Biochemist: The target is a DUF3800 domain-containing protein from Streptomycetaceae: MGMVMFVDETTSGDRGAGWGIEIAEERLALRELIRRRVFQEVAEYNARTPGVFQGLVQPEDTERVLNGYALRTPRRIDPEAQSELALKAFAGNGFLVLVGERQVTGLDEEIEPALGTEVTFLKLVPLVGG

The starting design is a 91-residue minibinder: MSDIEKLKRLADLDAAHRNLVERILVELEKEHTPEEREFIEEALEFIAEWVEKGIPISLYILTLFLKALRTGKEEHRERFYRQKEAAEAAQ

Predicted structure:
Amino acid sequence: MGMVMFVDETTSGDRGAGWGIEIAEERLALRELIRRRVFQEVAEYNARTPGVFQGLVQPEDTERVLNGYALRTPRRIDPEAQSELALKAFAGNGFLVLVGERQVTGLDEEIEPALGTEVTFLKLVPLVGG
Amino acid sequence: MSDIEKLKRLADLDAAHRNLVERILVELEKEHTPEEREFIEEALEFIAEWVEKGIPISLYILTLFLKALRTGKEEHRERFYRQKEAAEAAQ
């Protein structure tokens, strides 16, 4: 249990500053870790003035903009639906997950977050039409 | 078949591989320092050998190759070598 740092990275070399989330479990599956991240970012979005969602994966009915995803109609995001999109994106290689320097490839693979563990979400493909 | 042509074969695996390979090829055509050229030669040799043997090359290793080429930073070359060694040890 402890603070786990979520860090985003792109193939262009950029690495975000990261943000922490408290994980009480000594072990959890990667799918639950992804779900925890998505629920947190959806909760933060839903709690503020509607606008641009700055989460891991594109929600339905949005347009990609410079700093995230703009909703075509104002609405709250369903965290369960968003989690399923994120898991599907992972299964389709939309992003990789690294715990420290080790890639975790299976959604059912258990992770033991230690104090100060860094979990990197490495985004592979900005989808370009065509 | 050259090492570059073997790298290109990875592009046929899926969209993620194709995207990374295409971007790597663009970076390979740019000017590089002697240190970078040595890294490139070693990375291509490793990739080509594994393609020839039919051993999967991870998307992460390809990503690190791309990041090293784009940034020119020793940090990413070191990350590539660590992952290469880990992959070789798992064989």

Where do they meet?

Structural biologist: On a patch of target strands and loops. Binder helix 4 lays Leu59, Tyr60 and Thr63 against the target's Leu96, Leu98, Leu122 and Leu124. Beside these, binder Lys67 and Arg79 form salt bridges with target Glu9, and binder Arg82 pairs with target Glu101. Helix 2 adds contacts through Ala16 and Arg23. All the structures and binding changes we discuss are computed predictions, not experimental observations.

Biochemist: With that design as the parent, what do L59K and L66D do?

Structural biologist: The variant is predicted to bind far worse, and it has no reliable placement on the target. Binder Leu59 normally rests against target Asn93, Leu96 and Leu124, while Leu66 grazes target Thr11. Burying a charge among leucines is probably costly, but either replacement could be responsible.

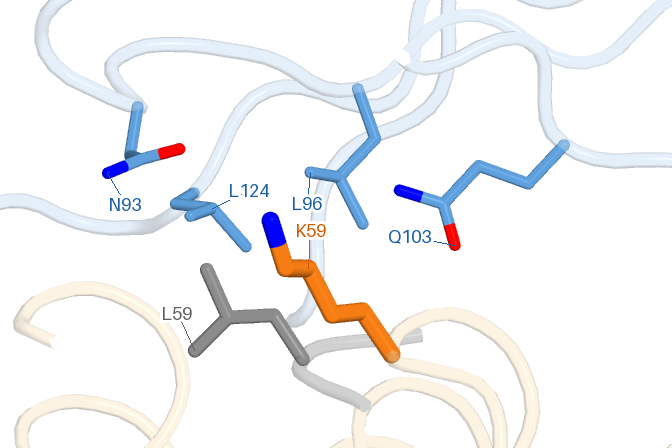
L59K, with the old side chain in gray, the new one in orange, and target Asn93, Leu96, Gln103 and Leu124 in blue. Here and below, any dashes link polar atoms that lie close in one sampled model; the text goes by what most predictions agree on, which may be fewer bonds.

Biochemist: What about Y60R alone?

Structural biologist: It comes out far behind in the prediction. The tyrosine lies against target Leu98, Gln103 and Leu122, whereas the arginine variant has no dependable bound structure. A charged group is probably a poor substitute for a ring on this largely nonpolar surface.

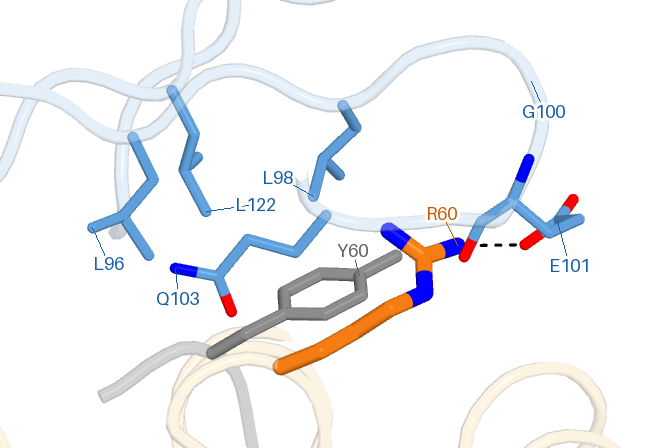
Y60R, with target Leu96, Leu98, Glu101, Gln103 and Leu122.

Biochemist: And L59Y with Q83V?

Structural biologist: That is expected to be a much weaker binder, and its contacts are uncertain. Tyrosine may fit poorly where the leucine sits. In helix 5, valine also cannot reproduce a side-chain hydrogen bond from Gln83 to the backbone of target Glu101. The two effects can't be separated.

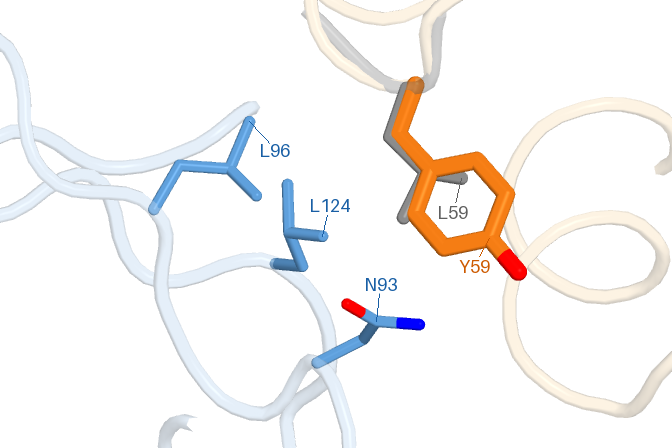
L59Y, overlaid on the parent's pose, with target Asn93, Leu96 and Leu124.

Biochemist: How do R23Q and Y60V fare together?

Structural biologist: This variant is predicted to bind better and becomes the parent. Binder Arg23 hydrogen-bonds to target Thr11 and the Leu124 backbone, while Gln23 only brushes the target. Val60 keeps target Leu98 and Gln103 but loses Leu122. The gains lie elsewhere: binder Lys67 hydrogen-bonds to the target's Gly13 backbone and Arg70 to its Thr11, and binder Lys73 pairs with target Asp14. Perhaps the smaller side chains let the binder settle differently, though neither can take sole credit.

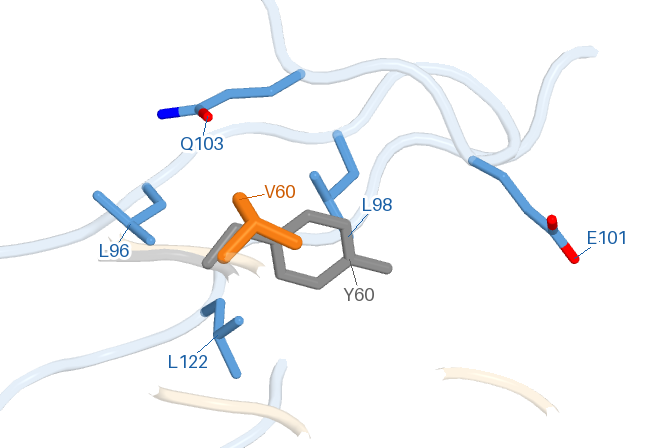
Y60V, with target Leu96, Leu98, Gln103 and Leu122.

Biochemist: What happens with V60Q and K67Y?

Structural biologist: They are predicted to destabilize the complex greatly, leaving no trustworthy arrangement. Binder Lys67 pairs with target Glu9 and hydrogen-bonds to the backbone of target Thr10 and Gly13. Tyrosine lacks the charge for that role, and glutamine puts a polar group where valine meets target Leu98. Both may hurt.

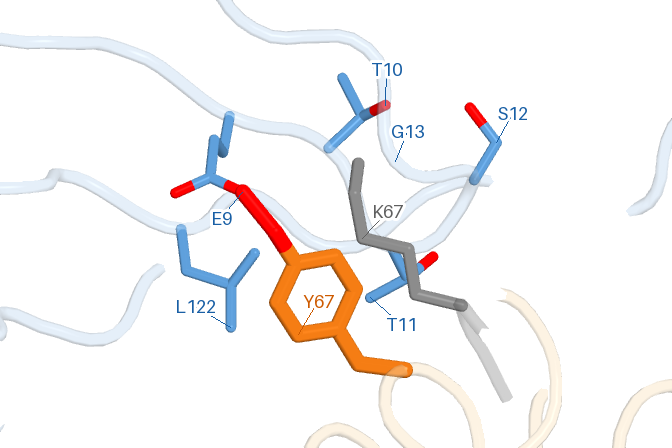
K67Y, with target Glu9, Thr10, Thr11 and Gly13.

Biochemist: And N19S with R79K?

Structural biologist: The pair falls far behind the parent in the prediction. Binder Asn19, in helix 2, sits against target Pro126, which serine only skims. In helix 5, Lys79 loses arginine's salt bridge to target Glu9 yet stays near the positive target Arg15. Keeping the charge may not suffice without arginine's reach, although position 19 could matter too.

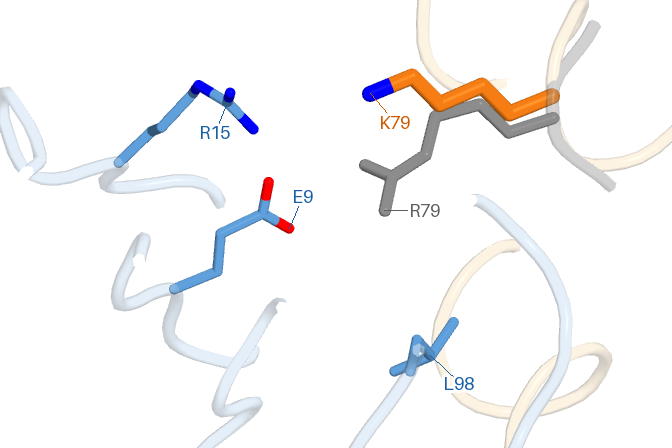
R79K, with target Glu9, Arg15 and Leu98.

Biochemist: What does T63A do?

Structural biologist: It is predicted to stabilize the complex and is carried forward. Like threonine, alanine contacts target Leu122. Binder Leu20 now reaches target Leu124 and Arg70 bonds to the target's Thr11 backbone, though Lys67 loses its backbone hydrogen bonds. My inference is that a small, nonpolar side chain lets helix 4 sit more comfortably against the leucines.

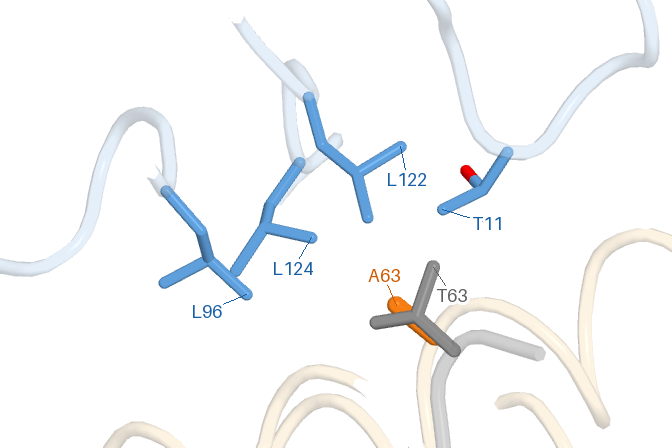
T63A, with target Thr11, Leu96, Leu122 and Leu124.

Biochemist: How about L59V with A86R?

Structural biologist: Predicted binding is about the same, so the parent stays. Binder Val59 keeps target Leu96 but loses Asn93. In helix 5, Arg86 reaches target Glu101 and Arg102, where alanine has no steady contact. A loss and a gain may cancel, or both may be minor.

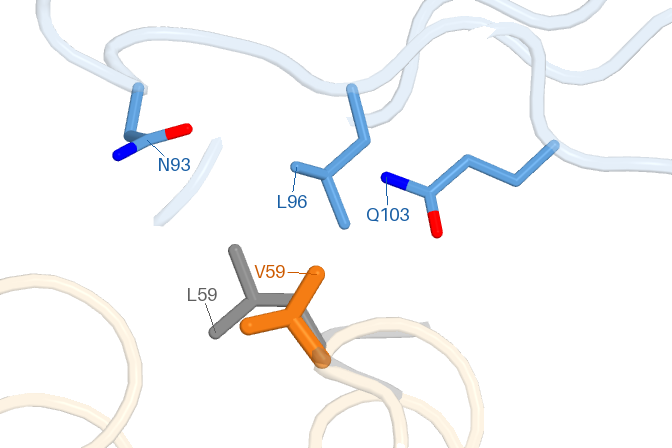
L59V, with target Asn93, Leu96 and Gln103.

Biochemist: And A63S with R79E?

Structural biologist: The variant is expected to be a far weaker binder, with no clear binding geometry. In this parent, Arg79 bridges to target Glu9 and Glu101, so a glutamate there would probably be repelled. Serine also adds polarity beside target Leu122, and its share is unknown.

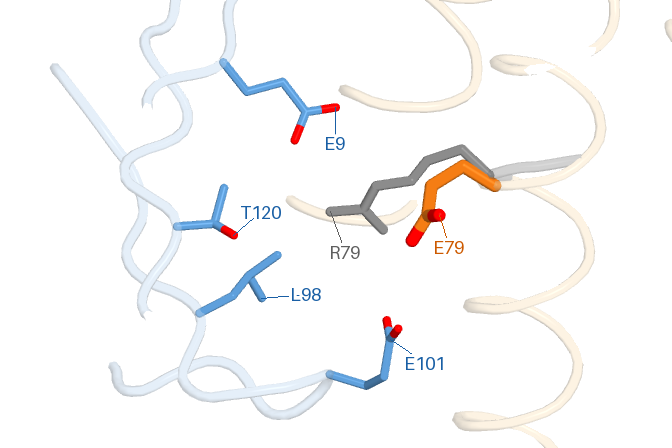
R79E, overlaid on the parent's pose, with target Glu9, Leu98, Glu101 and Thr120.

Biochemist: What comes of I61F and R70N?

Structural biologist: That variant is predicted to bind worse. Both positions are in helix 4, but neither residue at 61 steadily touches the target. Binder Arg70 hydrogen-bonds to both the side chain and backbone of target Thr11, and asparagine keeps only the backbone bond. That may explain it, though phenylalanine could also disturb the binder itself.

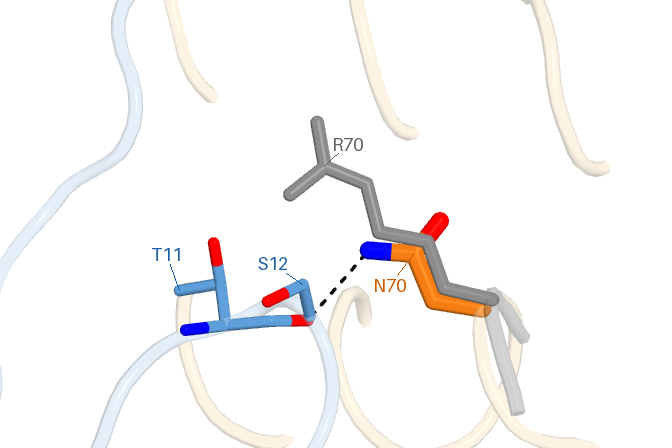
R70N, with target Thr11 and Ser12.

Biochemist: What about A63M?

Structural biologist: It is predicted to destabilize the complex severely. Methionine touches target Thr10, Thr11 and Leu124 as well as Leu122, while binder Arg70 loses its bond to the Thr11 backbone. More contact need not mean a better fit. With alanine favored over both threonine and methionine, space here seems tight.

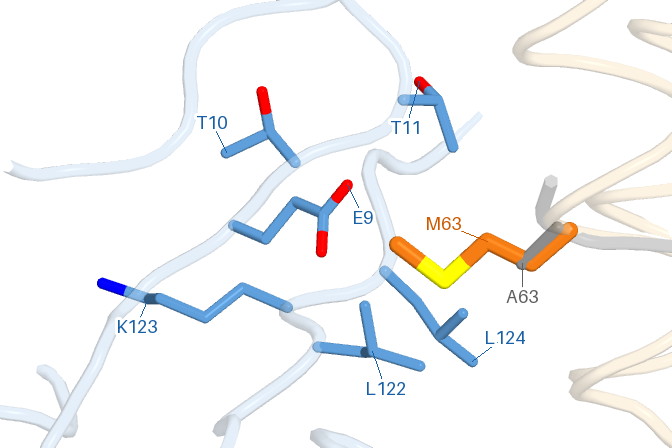
A63M, with target Thr10, Thr11, Leu122 and Leu124.

Biochemist: And R82P with Q83S?

Structural biologist: They come out far behind in the prediction. Binder Pro82 rests on target Glu101, which Arg82 only grazes in this parent, but Ser83 loses glutamine's hydrogen bond to that residue's backbone. Proline also tends to break helices, so a strained helix 5 may contribute.

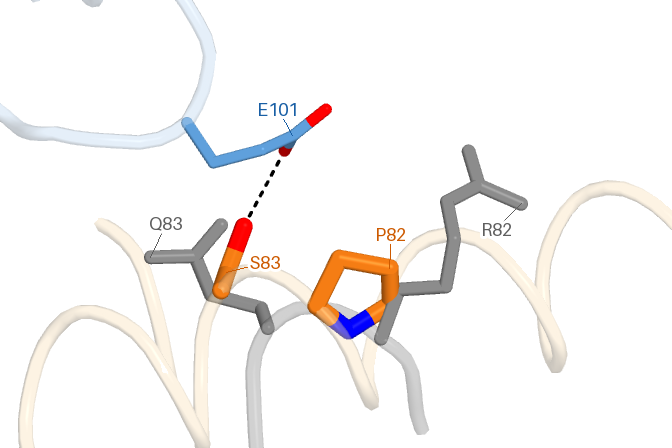
R82P and Q83S, with target Glu101.

Biochemist: How do L59T and K67Q compare with the parent?

Structural biologist: The variant is predicted to bind much worse. Binder Thr59 keeps target Leu96 and trades contact with Asn93 for a hydrogen bond to Gln103. Binder Gln67 bonds to the target's Thr10 backbone but cannot form the salt bridge to Glu9. The new hydrogen bonds apparently fail to repay the combined loss of charge and packing.

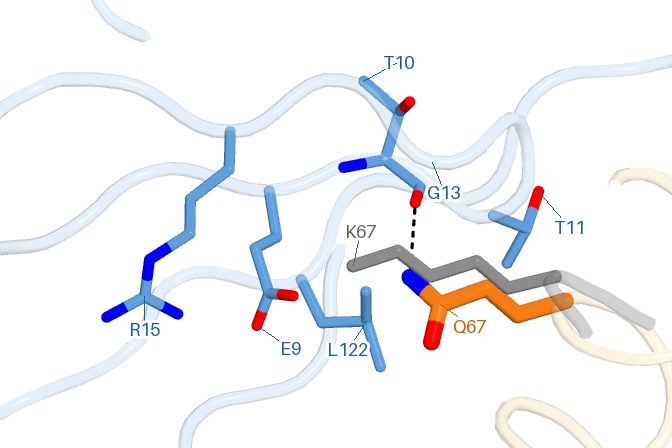
K67Q, with target Glu9, Thr10, Thr11 and Gly13.

Biochemist: What about L64A with R82L?

Structural biologist: A much weaker binder is expected. Binder Leu64, in helix 4, lightly touches target Glu9 and Leu122, and Arg82 skims target Glu101. Neither replacement keeps a steady contact, and binder Ala63 and Lys67 lose some packing too. Such light contacts don't fully explain so large a drop.

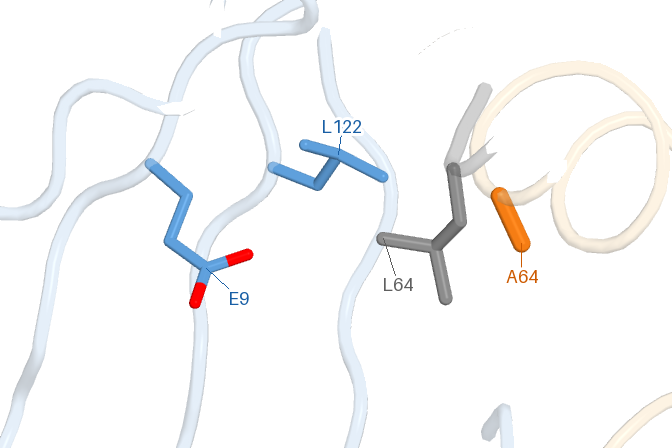
L64A, with target Glu9 and Leu122.

Biochemist: And L59W by itself?

Structural biologist: It lands far behind in the prediction. Tryptophan meets the same target residues as leucine, Asn93 and Leu96, so the contacts offer little explanation. The large, rigid ring may simply be a poor shape for this spot.

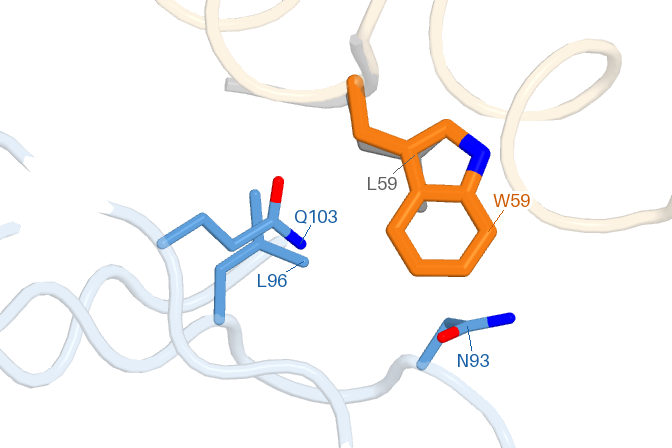
L59W, with target Asn93, Leu96 and Gln103.

Biochemist: What does K67H do?

Structural biologist: It is predicted to destabilize the complex sharply, and the binder can't be placed with confidence. Lysine lies along target Glu9, Thr11 and Gly13 and pairs with the glutamate. Histidine is shorter and mostly neutral, so this lone replacement suggests that length, charge or both matter here.

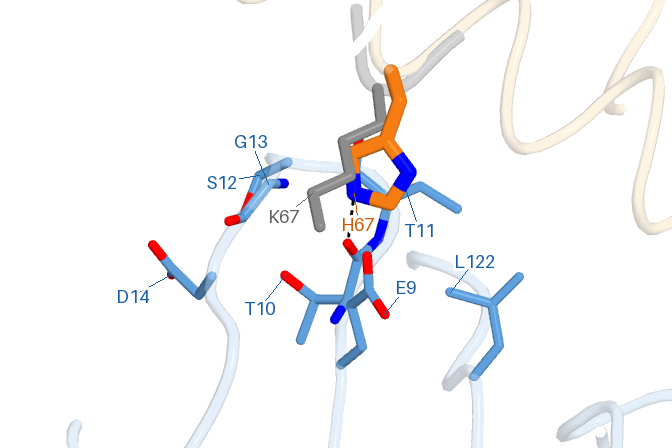
K67H, with target Glu9, Thr10, Thr11 and Gly13.

Biochemist: And L59H?

Structural biologist: It is expected to be a weaker binder. Histidine retains target Asn93 and Leu96, but binder Ala16 loses its own contact with Asn93, and gains elsewhere don't compensate. A polar ring probably suits target Leu96 less well than an aliphatic side chain does.

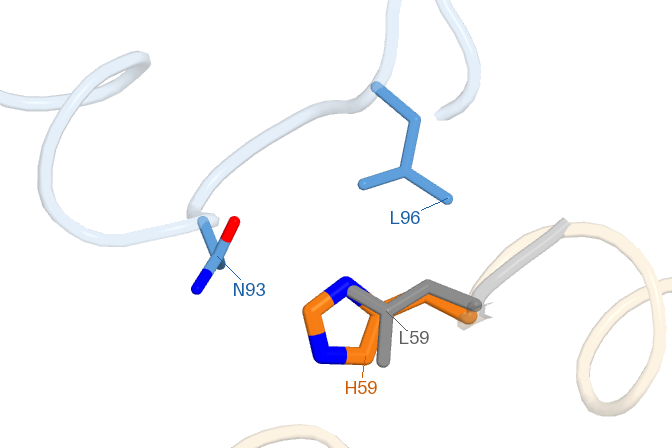
L59H, with target Asn93 and Leu96.

Biochemist: What happens with E22A and V60Y?

Structural biologist: The variant comes out ahead in the prediction and becomes the parent. In helix 2, Ala22 settles against target Leu127, which glutamate hardly touches. The restored Tyr60 contacts target Leu98, Gln103 and Leu122 and hydrogen-bonds to the Glu101 backbone, though it gives up valine's contact with Leu96. Either replacement could help, and the earlier gain with Y60V may have come from its companion, R23Q.

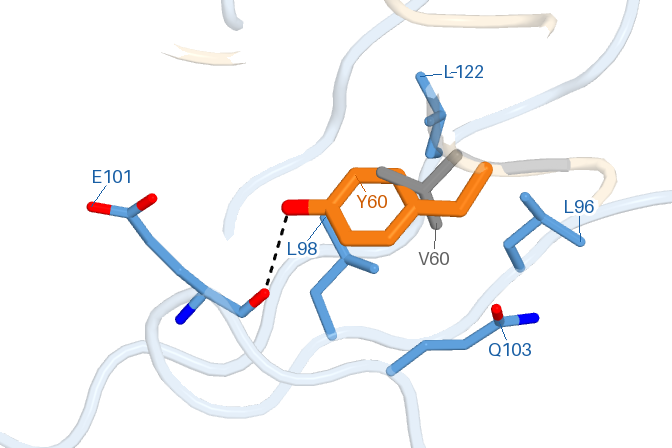
V60Y, with target Leu98, Glu101, Gln103 and Leu122.

Biochemist: And K73S with R82Q?

Structural biologist: That variant is predicted to bind far worse. Binder position 73, in a loop, has no steady contact in either design. Arg82 forms a salt bridge with target Glu101 in this parent, and glutamine reduces it to a hydrogen bond. Binder Tyr60 and Lys67 also lose bonds to the target backbone. The missing salt bridge is a plausible cause, but both replacements remove positive charge.

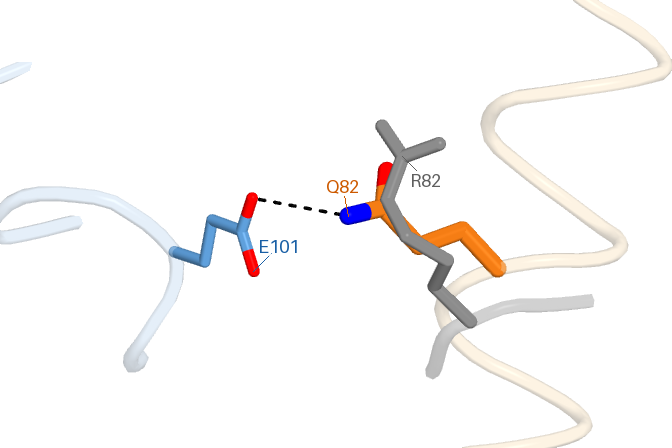
R82Q, with target Glu101.

Biochemist: Which design is best overall?

Structural biologist: The one carrying E22A, R23Q and T63A, with tyrosine back at 60. It has a confidently modelled interface and is predicted to bind far better than the start. Its sequence is: MSDIEKLKRLADLDAAHRNLVAQILVELEKEHTPEEREFIEEALEFIAEWVEKGIPISLYILALFLKALRTGKEEHRERFYRQKEAAEAAQ

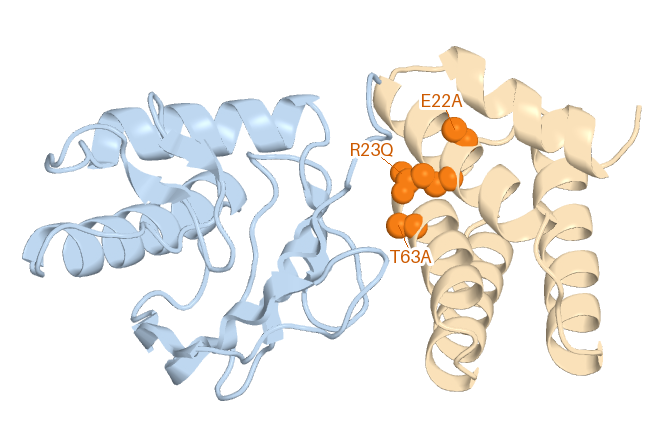
The whole final complex, with the target in pale blue, the binder in pale orange and the side chains that differ from the start as orange spheres.

Biochemist: So what does this target want from a binder?

Structural biologist: The predictions favor a well-fitted nonpolar face on helix 4 over the target's leucines. That means a medium aliphatic residue such as leucine at 59, tyrosine at 60, where valine is also workable, and a small alanine at 63. On helix 2, the best design sets Asn19 against target Pro126 and Ala22 against Leu127, with Gln23 bonding to the target's Val125 backbone.

Around that core, they favor long, positive side chains: Lys67 and Arg79 for target Glu9, Arg82 for target Glu101, and Arg70 for target Thr11. Binder Gln83 adds a bond to the Glu101 backbone. Of these, only Lys67 is tested alone, so the others are less certain. The predictions argue against rings at 59, arginine at 60, bulk at 63, and removing or reversing the charges that face the target's glutamates.